The binder covered a patch of the PqqD family protein from Paracoccus where a stretch of β-structure lies beside a helix. The strand residues offered exposed backbone and aromatic side chains, while the helix presented a mix of hydrophobic, polar and acidic groups.

Target sequence: MILQLGSVDFCRKVQILAYIPSPDCVACDMEEGIAILDLHSNTYFSLDPVGASVWRAIEASPSTLDDLARGIAGEYDVTPEVCRPDIAGLLDDMMQHGLVRTA

Starting design, an antibody Fv: VH: QITLKESGPTLVKPTQTLTLTCTVSGFSLTDYNMNWIRQPPGKALEWLGVISRTNLIAYNAAFMSRLTITKDNSKNQVVLTMNNMDPVDTATYYCARWDPGYTPGVLDYWGQGTLVTVSS VL: DIQMTQSPSSLSASVGDRVTITCKASQDIDNKLAWYQQKPGKAPKLLIYDASSRFTGVPDRFSGSGYGTDFTFTISSLQPEDIATYFCQQNYELPLTFGQGTKLEIK

Folding the sequences together gives this model.
Amino acid sequence: MILQLGSVDFCRKVQILAYIPSPDCVACDMEEGIAILDLHSNTYFSLDPVGASVWRAIEASPSTLDDLARGIAGEYDVTPEVCRPDIAGLLDDMMQHGLVRTA
Amino acid sequence: QITLKESGPTLVKPTQTLTLTCTVSGFSLTDYNMNWIRQPPGKALEWLGVISRTNLIAYNAAFMSRLTITKDNSKNQVVLTMNNMDPVDTATYYCARWDPGYTPGVLDYWGQGTLVTVSS
Amino acid sequence: DIQMTQSPSSLSASVGDRVTITCKASQDIDNKLAWYQQKPGKAPKLLIYDASSRFTGVPDRFSGSGYGTDFTFTISSLQPEDIATYFCQQNYELPLTFGQGTKLEIK
């Protein structure tokens, strides 16, 4: 939907950042999630099923927050508005630990 | 008033699994990242792992995947499970928190700790 | 892993003395260093974060400085209640790592 003239002309300038996996990380599929090894540190990371779905989507192609929210919403039969804040928080945590970056 | 308290067995036999529970009050586990740290007698503190407010978990790889951290936000509880205990794992175990939105990795509040002895 | 080396491992001082403890990181950690106080049988308490910022409620006599690899913690005028072990910790990267601690005693 395009906003009417006189209020806002562009509704898509938010959420243009796409996320990609860090090239310094190696992931391994698990029964209940994903384990990620950071090649530069002596730590490894564990993702729960929702986190694993987010990671797989980013790994397949650069994805925006809106892309991820729609995908997770479909997978878990919720609305994108319900899951978006949780996914945003997870992406922030992943970026803080260098697991993902913006393209 | 912020409090963290570790609970669980104080004596464990070699090869057994240790389960420790950290019960918190005065803050929400949806806002803070929760850590487990231990201190062997006479040695430096060792960081074991952290579970984030969004359930992202990081583990110290030196412990070779013997660690599992889980939490239950509604019960205000974080649980450490450590498999295949050995006498060298004798230590005081602490839980502690950090604020991921302010100073990540700075442990602003700690529990009093619980001594776990691993002995036959 | 980033190794944190403290010195001295113990020291004795009189009330009113200026006490200095140092911490050296095995690599550049910017200002991502914290100092803790731990009294026997008690939980550690955060004193200093970001090398020089005092945590809420921490008395002015406690201070820290440094950037890169060399860090200093100072008690400007030692008080009897300051008997404790003090340790540094880097939060530049995981795993978090700690200095071995400095045991402070009153003469």

Binder residues carry the prefix H: for the heavy chain or L: for the light chain, and residues without a prefix belong to the target. Numbering is sequential along each chain. All structures were computed, and the effects on binding are predictions that have not been checked by experiment.

In the starting model, CDR-H2 made most of the contacts. H:I57 and H:Y59 paired backbone to backbone with S46 and Y44, and the framework residue H:A61 did the same with N42. H:L56 lay between strand and helix, H:A58 rested on F45, and H:S52, H:R53 and H:T54 all made polar contacts with D93. CDR-H3 reached Q96 through H:P100 and H:P104, while CDR-L3 met the strand through L:L94 and L:P95.

The first design, L:L94F, underperformed the starting sequence in silico by a wide margin. The leucine in CDR-L3 had packed against T43 and F45. With phenylalanine there, the complex could not be modeled reliably, so there were no new contacts to explain the loss. A purely hydrophobic ring was apparently a poor substitute in this background, and the starting design remained the incumbent.

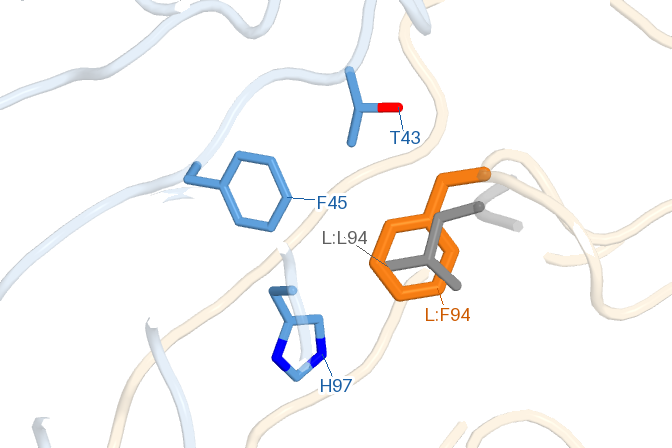
L:L94F is shown near T43, F45 and H97, with the old side chain in gray, the new one in orange and target residues in blue. Throughout, dashed lines are the polar contacts of just the one model drawn; the text goes by what most predictions agree on, which may be fewer bonds.

For H:L56N, the predicted effect was strongly negative. This CDR-H2 leucine had sat among F45, L47, D93, M94 and L99, a largely hydrophobic site, and the asparagine variant had no dependable placement on the target. Asparagine is close to leucine in size, but its amide is costly to remove from water, which probably made it a bad match for these neighbors. The mutation was dropped.

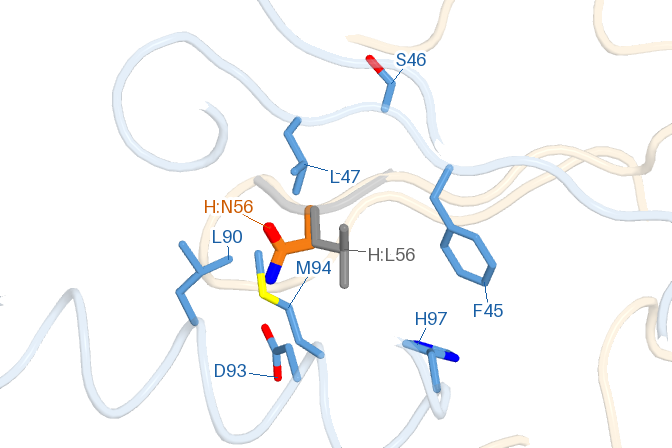
H:L56N is overlaid on the starting pose, among target residues including F45, L47, L90 and M94.

H:L56I outperformed the incumbent in silico. Isoleucine kept the contacts with L47, D93 and M94 and exchanged F45 and L99 for L90 and H97 on the helix. Nearby, H:R53 gained packing against D93, and H:T54 added a backbone hydrogen bond to D93 while losing touch with G89. Isoleucine is as large as leucine but branches closer to the backbone, a shape that may have seated the loop better against the helix. This design became the incumbent.

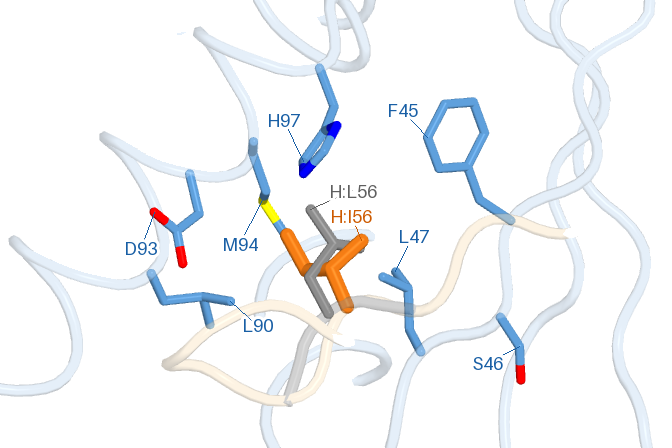
H:L56I is shown with surrounding target residues, including L47, L90, D93, M94 and H97.

Adding H:R53Y had a positive predicted effect. The arginine in CDR-H2 had packed against D93 and formed a salt bridge with it. Tyrosine retained the packing and hydrogen-bonded to the backbone of G89, while H:T54 lost its backbone bond to D93 and H:I56 lost contact with H97. Surface salt bridges often contribute little because both charges are well solvated when apart, and a ring lying against the helix may have been worth more here. The mutation was carried forward with H:L56I.

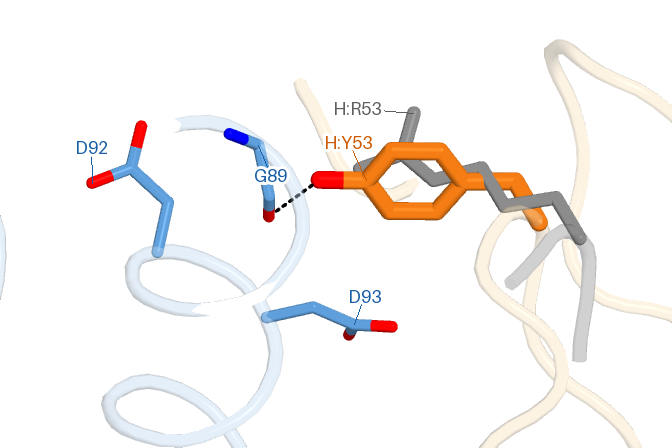
H:R53Y is shown beside G89, D92 and D93 of the target.

The design carrying H:A58Y underperformed badly in silico. The alanine had touched F45 from its place between H:I57 and H:Y59, both of which bonded to the target's backbone. No trustworthy model of the complex emerged with tyrosine. A plausible reading is that the close strand pairing left room for a methyl group but not for a large ring. The incumbent kept its alanine.

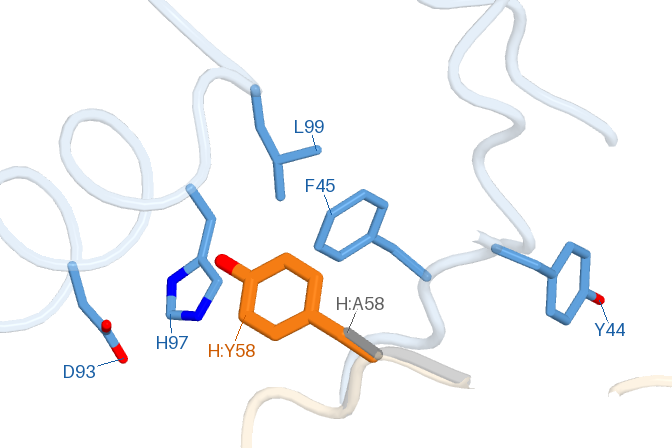
H:A58Y is superimposed on the incumbent's pose, with Y44, F45, D93, H97 and L99 of the target.

With L:L94Y, the predicted effect was positive. In the incumbent, the leucine had contacted only T43, whereas tyrosine packed against T43, F45 and H97 and hydrogen-bonded to H97, linking strand to helix. The gain came despite the loss of the contacts that H:A61 and L:P95 had made with N42.

The contrast with phenylalanine suggested that the hydroxyl mattered, perhaps by anchoring the ring on the histidine. However, L:L94F had been tried before the heavy-chain mutations were in place, so the comparison did not isolate the hydroxyl. The incumbent was now H:R53Y/H:L56I/L:L94Y.

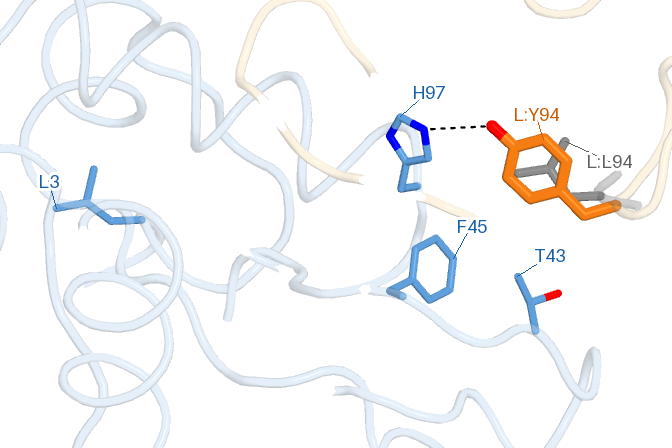
L:L94Y is shown with the target's L3, T43, F45 and H97.

H:T54R performed about as well as the incumbent in silico. Threonine had packed against L90 and D93 and hydrogen-bonded to D93. Arginine gave up that bond, lay along G89, L90 and D93, and reached D86 to form a salt bridge. Elsewhere, H:I56 regained H97 and H:A61 regained N42, but H:Y53 lost its bond to G89 and H:N55 its packing against D48. Gains and losses appeared to cancel, and threonine stayed.

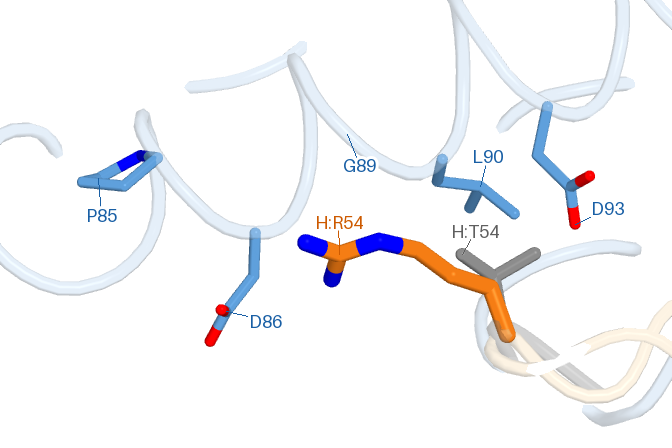
H:T54R is shown alongside target residues P85, D86, G89, L90 and D93.

In CDR-H3, H:T103D had a neutral predicted effect. Neither threonine nor aspartate made a persistent contact with the target, so the added charge probably faced solvent, where it had little to attract or repel. It was not retained.

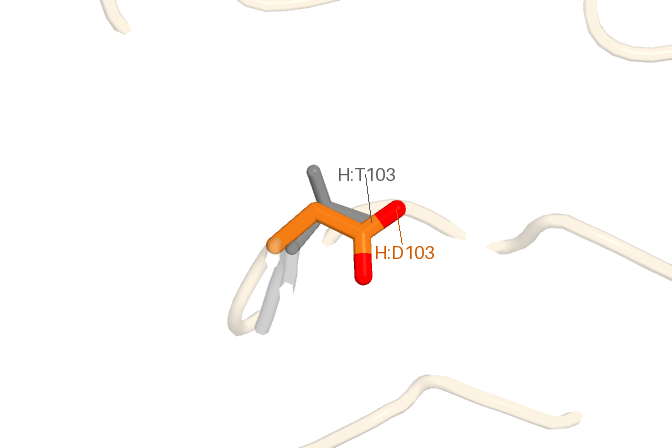
H:T103D is shown with no target residue near enough to be drawn.

H:N55H left the prediction essentially unchanged. The CDR-H2 asparagine had both touched and hydrogen-bonded to D48, in a target loop, while histidine kept only the packing. That bond therefore seemed to add little, as is common where water can replace a polar partner. The incumbent stood.

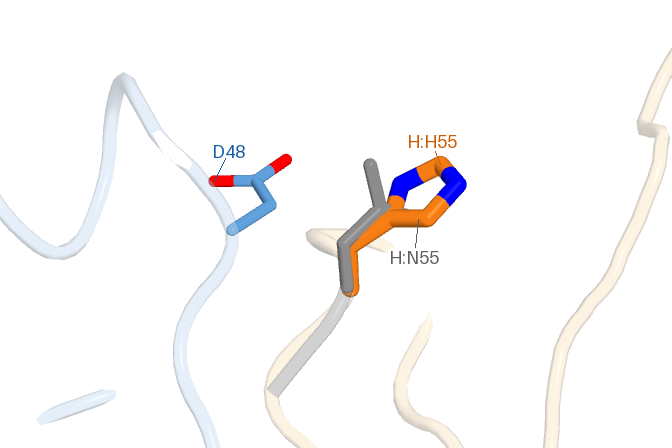
H:N55H is shown next to the target's D48.

The H:Y59F design came out level with the incumbent in silico. Like tyrosine, phenylalanine packed against Y44 and paired with its backbone. Neither interaction required the hydroxyl, which likely explained why it could be removed without cost. Tyrosine was kept.

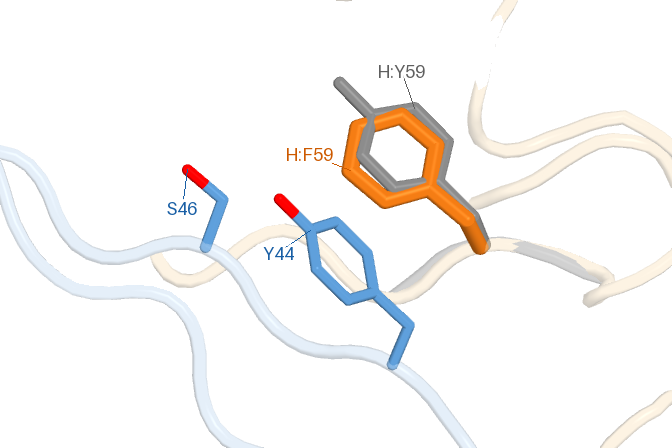
H:Y59F is shown with Y44 and S46 of the target.

The predicted effect of H:S52K was large and negative. Serine had hydrogen-bonded to D93 from CDR-H2, and the lysine variant could not be placed on the target with any certainty. Although lysine can pair with aspartate, it was probably too long for a spot where a short hydroxyl already reached the carboxylate. The mutation was rejected.

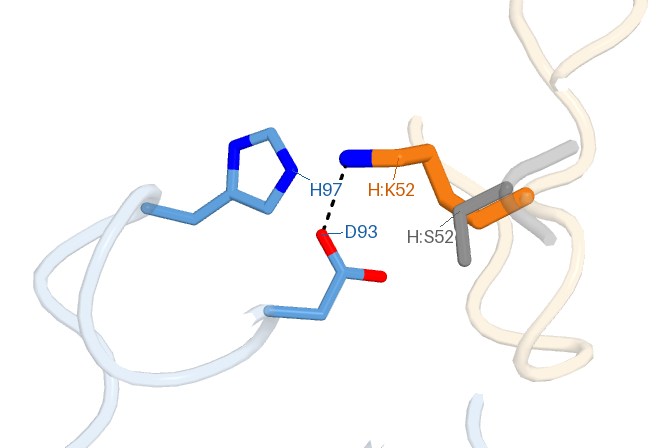
H:S52K is shown near target residues D93 and H97.

H:P100L underperformed the incumbent in silico. The backbone of this CDR-H3 proline had hydrogen-bonded to Q96, whereas leucine held no lasting contact with the target. Because the lost bond came from the main chain, the likely cause was conformational, with the proline ring having held the loop in a shape that presented its carbonyl to Q96. Proline remained.

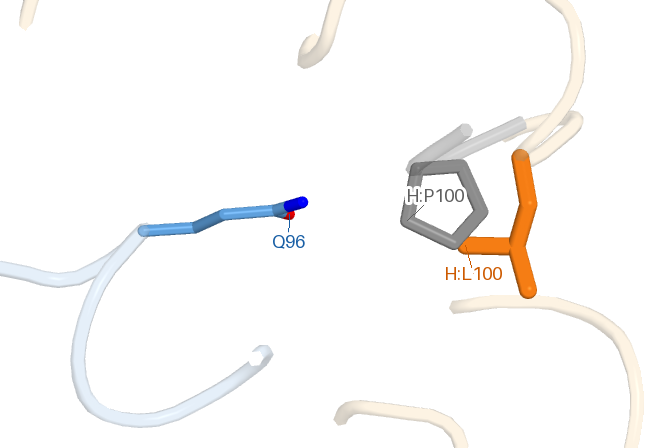
H:P100L is shown with the target's Q96.

For H:Y53F, the predicted effect was neutral. Phenylalanine still packed against D93 but could not make tyrosine's hydrogen bond to the G89 backbone. This suggested that the earlier benefit of H:R53Y owed more to replacing arginine with an aromatic ring than to that bond. The incumbent was unchanged.

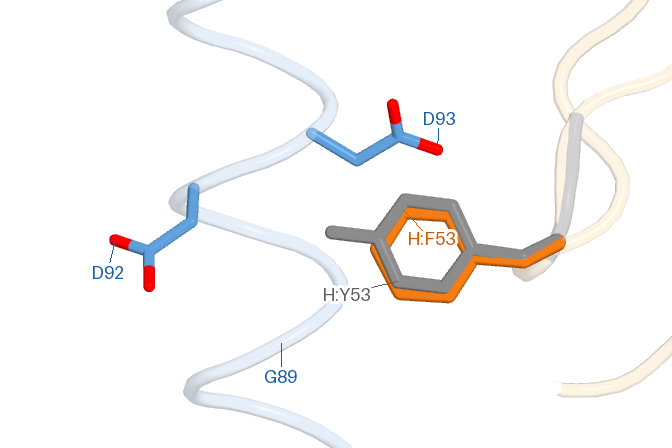
H:Y53F is shown against G89, D92 and D93 on the target helix.

H:N55R roughly matched the incumbent in silico. Arginine preserved the packing against D48 and lost the hydrogen bond, and no salt bridge appeared despite the opposite charges. Taken with the histidine result, this pointed to a tolerant position, and the mutation was not adopted.

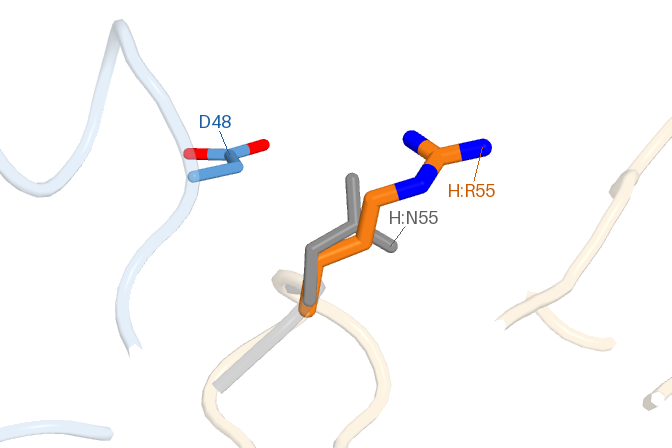
H:N55R is shown beside D48 in the target loop.

H:I56S had a strongly negative predicted effect. In the incumbent, isoleucine had nestled among L47, L90, D93, M94 and L99. Serine replaced all of that packing with hydrogen bonds to D93 and H97. Its neighbors also loosened, as H:Y53 came away from D93 and H:N55 from D48, although H:A61 picked up contact with N42. As with asparagine at this position, a polar side chain seemed unable to stand in for hydrophobic bulk, and isoleucine was kept.

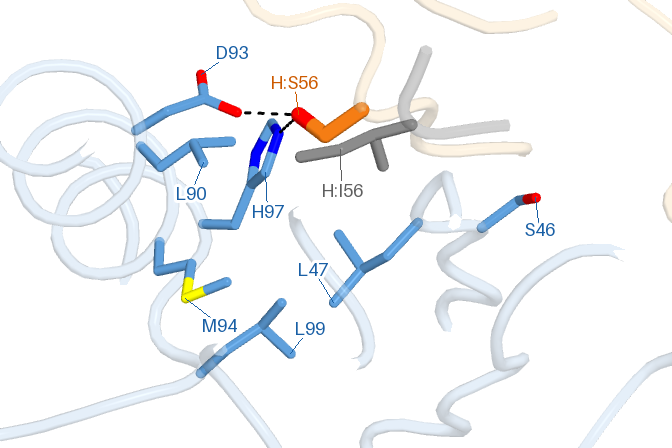
H:I56S is shown among target residues including L47, L90, D93, M94, H97 and L99.

The best design overall was H:R53Y/H:L56I/L:L94Y. It far outperformed the starting design in silico, and its interface was modeled with confidence.

Final sequence: VH: QITLKESGPTLVKPTQTLTLTCTVSGFSLTDYNMNWIRQPPGKALEWLGVISYTNIIAYNAAFMSRLTITKDNSKNQVVLTMNNMDPVDTATYYCARWDPGYTPGVLDYWGQGTLVTVSS VL: DIQMTQSPSSLSASVGDRVTITCKASQDIDNKLAWYQQKPGKAPKLLIYDASSRFTGVPDRFSGSGYGTDFTFTISSLQPEDIATYFCQQNYEYPLTFGQGTKLEIK

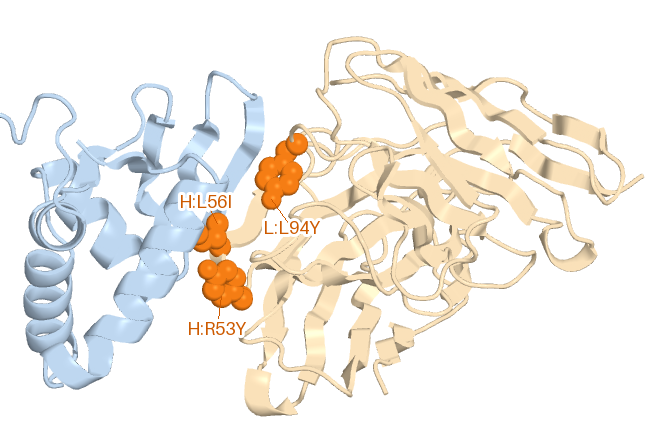
The whole final complex is shown with the target in pale blue, the binder in pale orange and the side chains that differ from the start as orange spheres.

Against this target, the predictions favored a CDR-H2 that paired its backbone with Y44 and S46 through H:Y59 and H:I57 and set a branched hydrophobic side chain between strand and helix, with H:I56 the best of those tried. Around that core they preferred the small H:S52 bonded to D93, an aromatic ring at H:53 and the compact H:A58 against F45. They also favored H:P100 presenting its backbone to Q96 and a tyrosine at L:94 reaching T43, F45 and H97.

The substitutions tried at H:54, H:55, H:59 and H:103 made little predicted difference, even when they added a salt bridge. The models argued against polar residues at H:56, long or bulky ones at H:52 and H:58, leucine in place of H:P100 and, at least in the starting background, phenylalanine at L:94.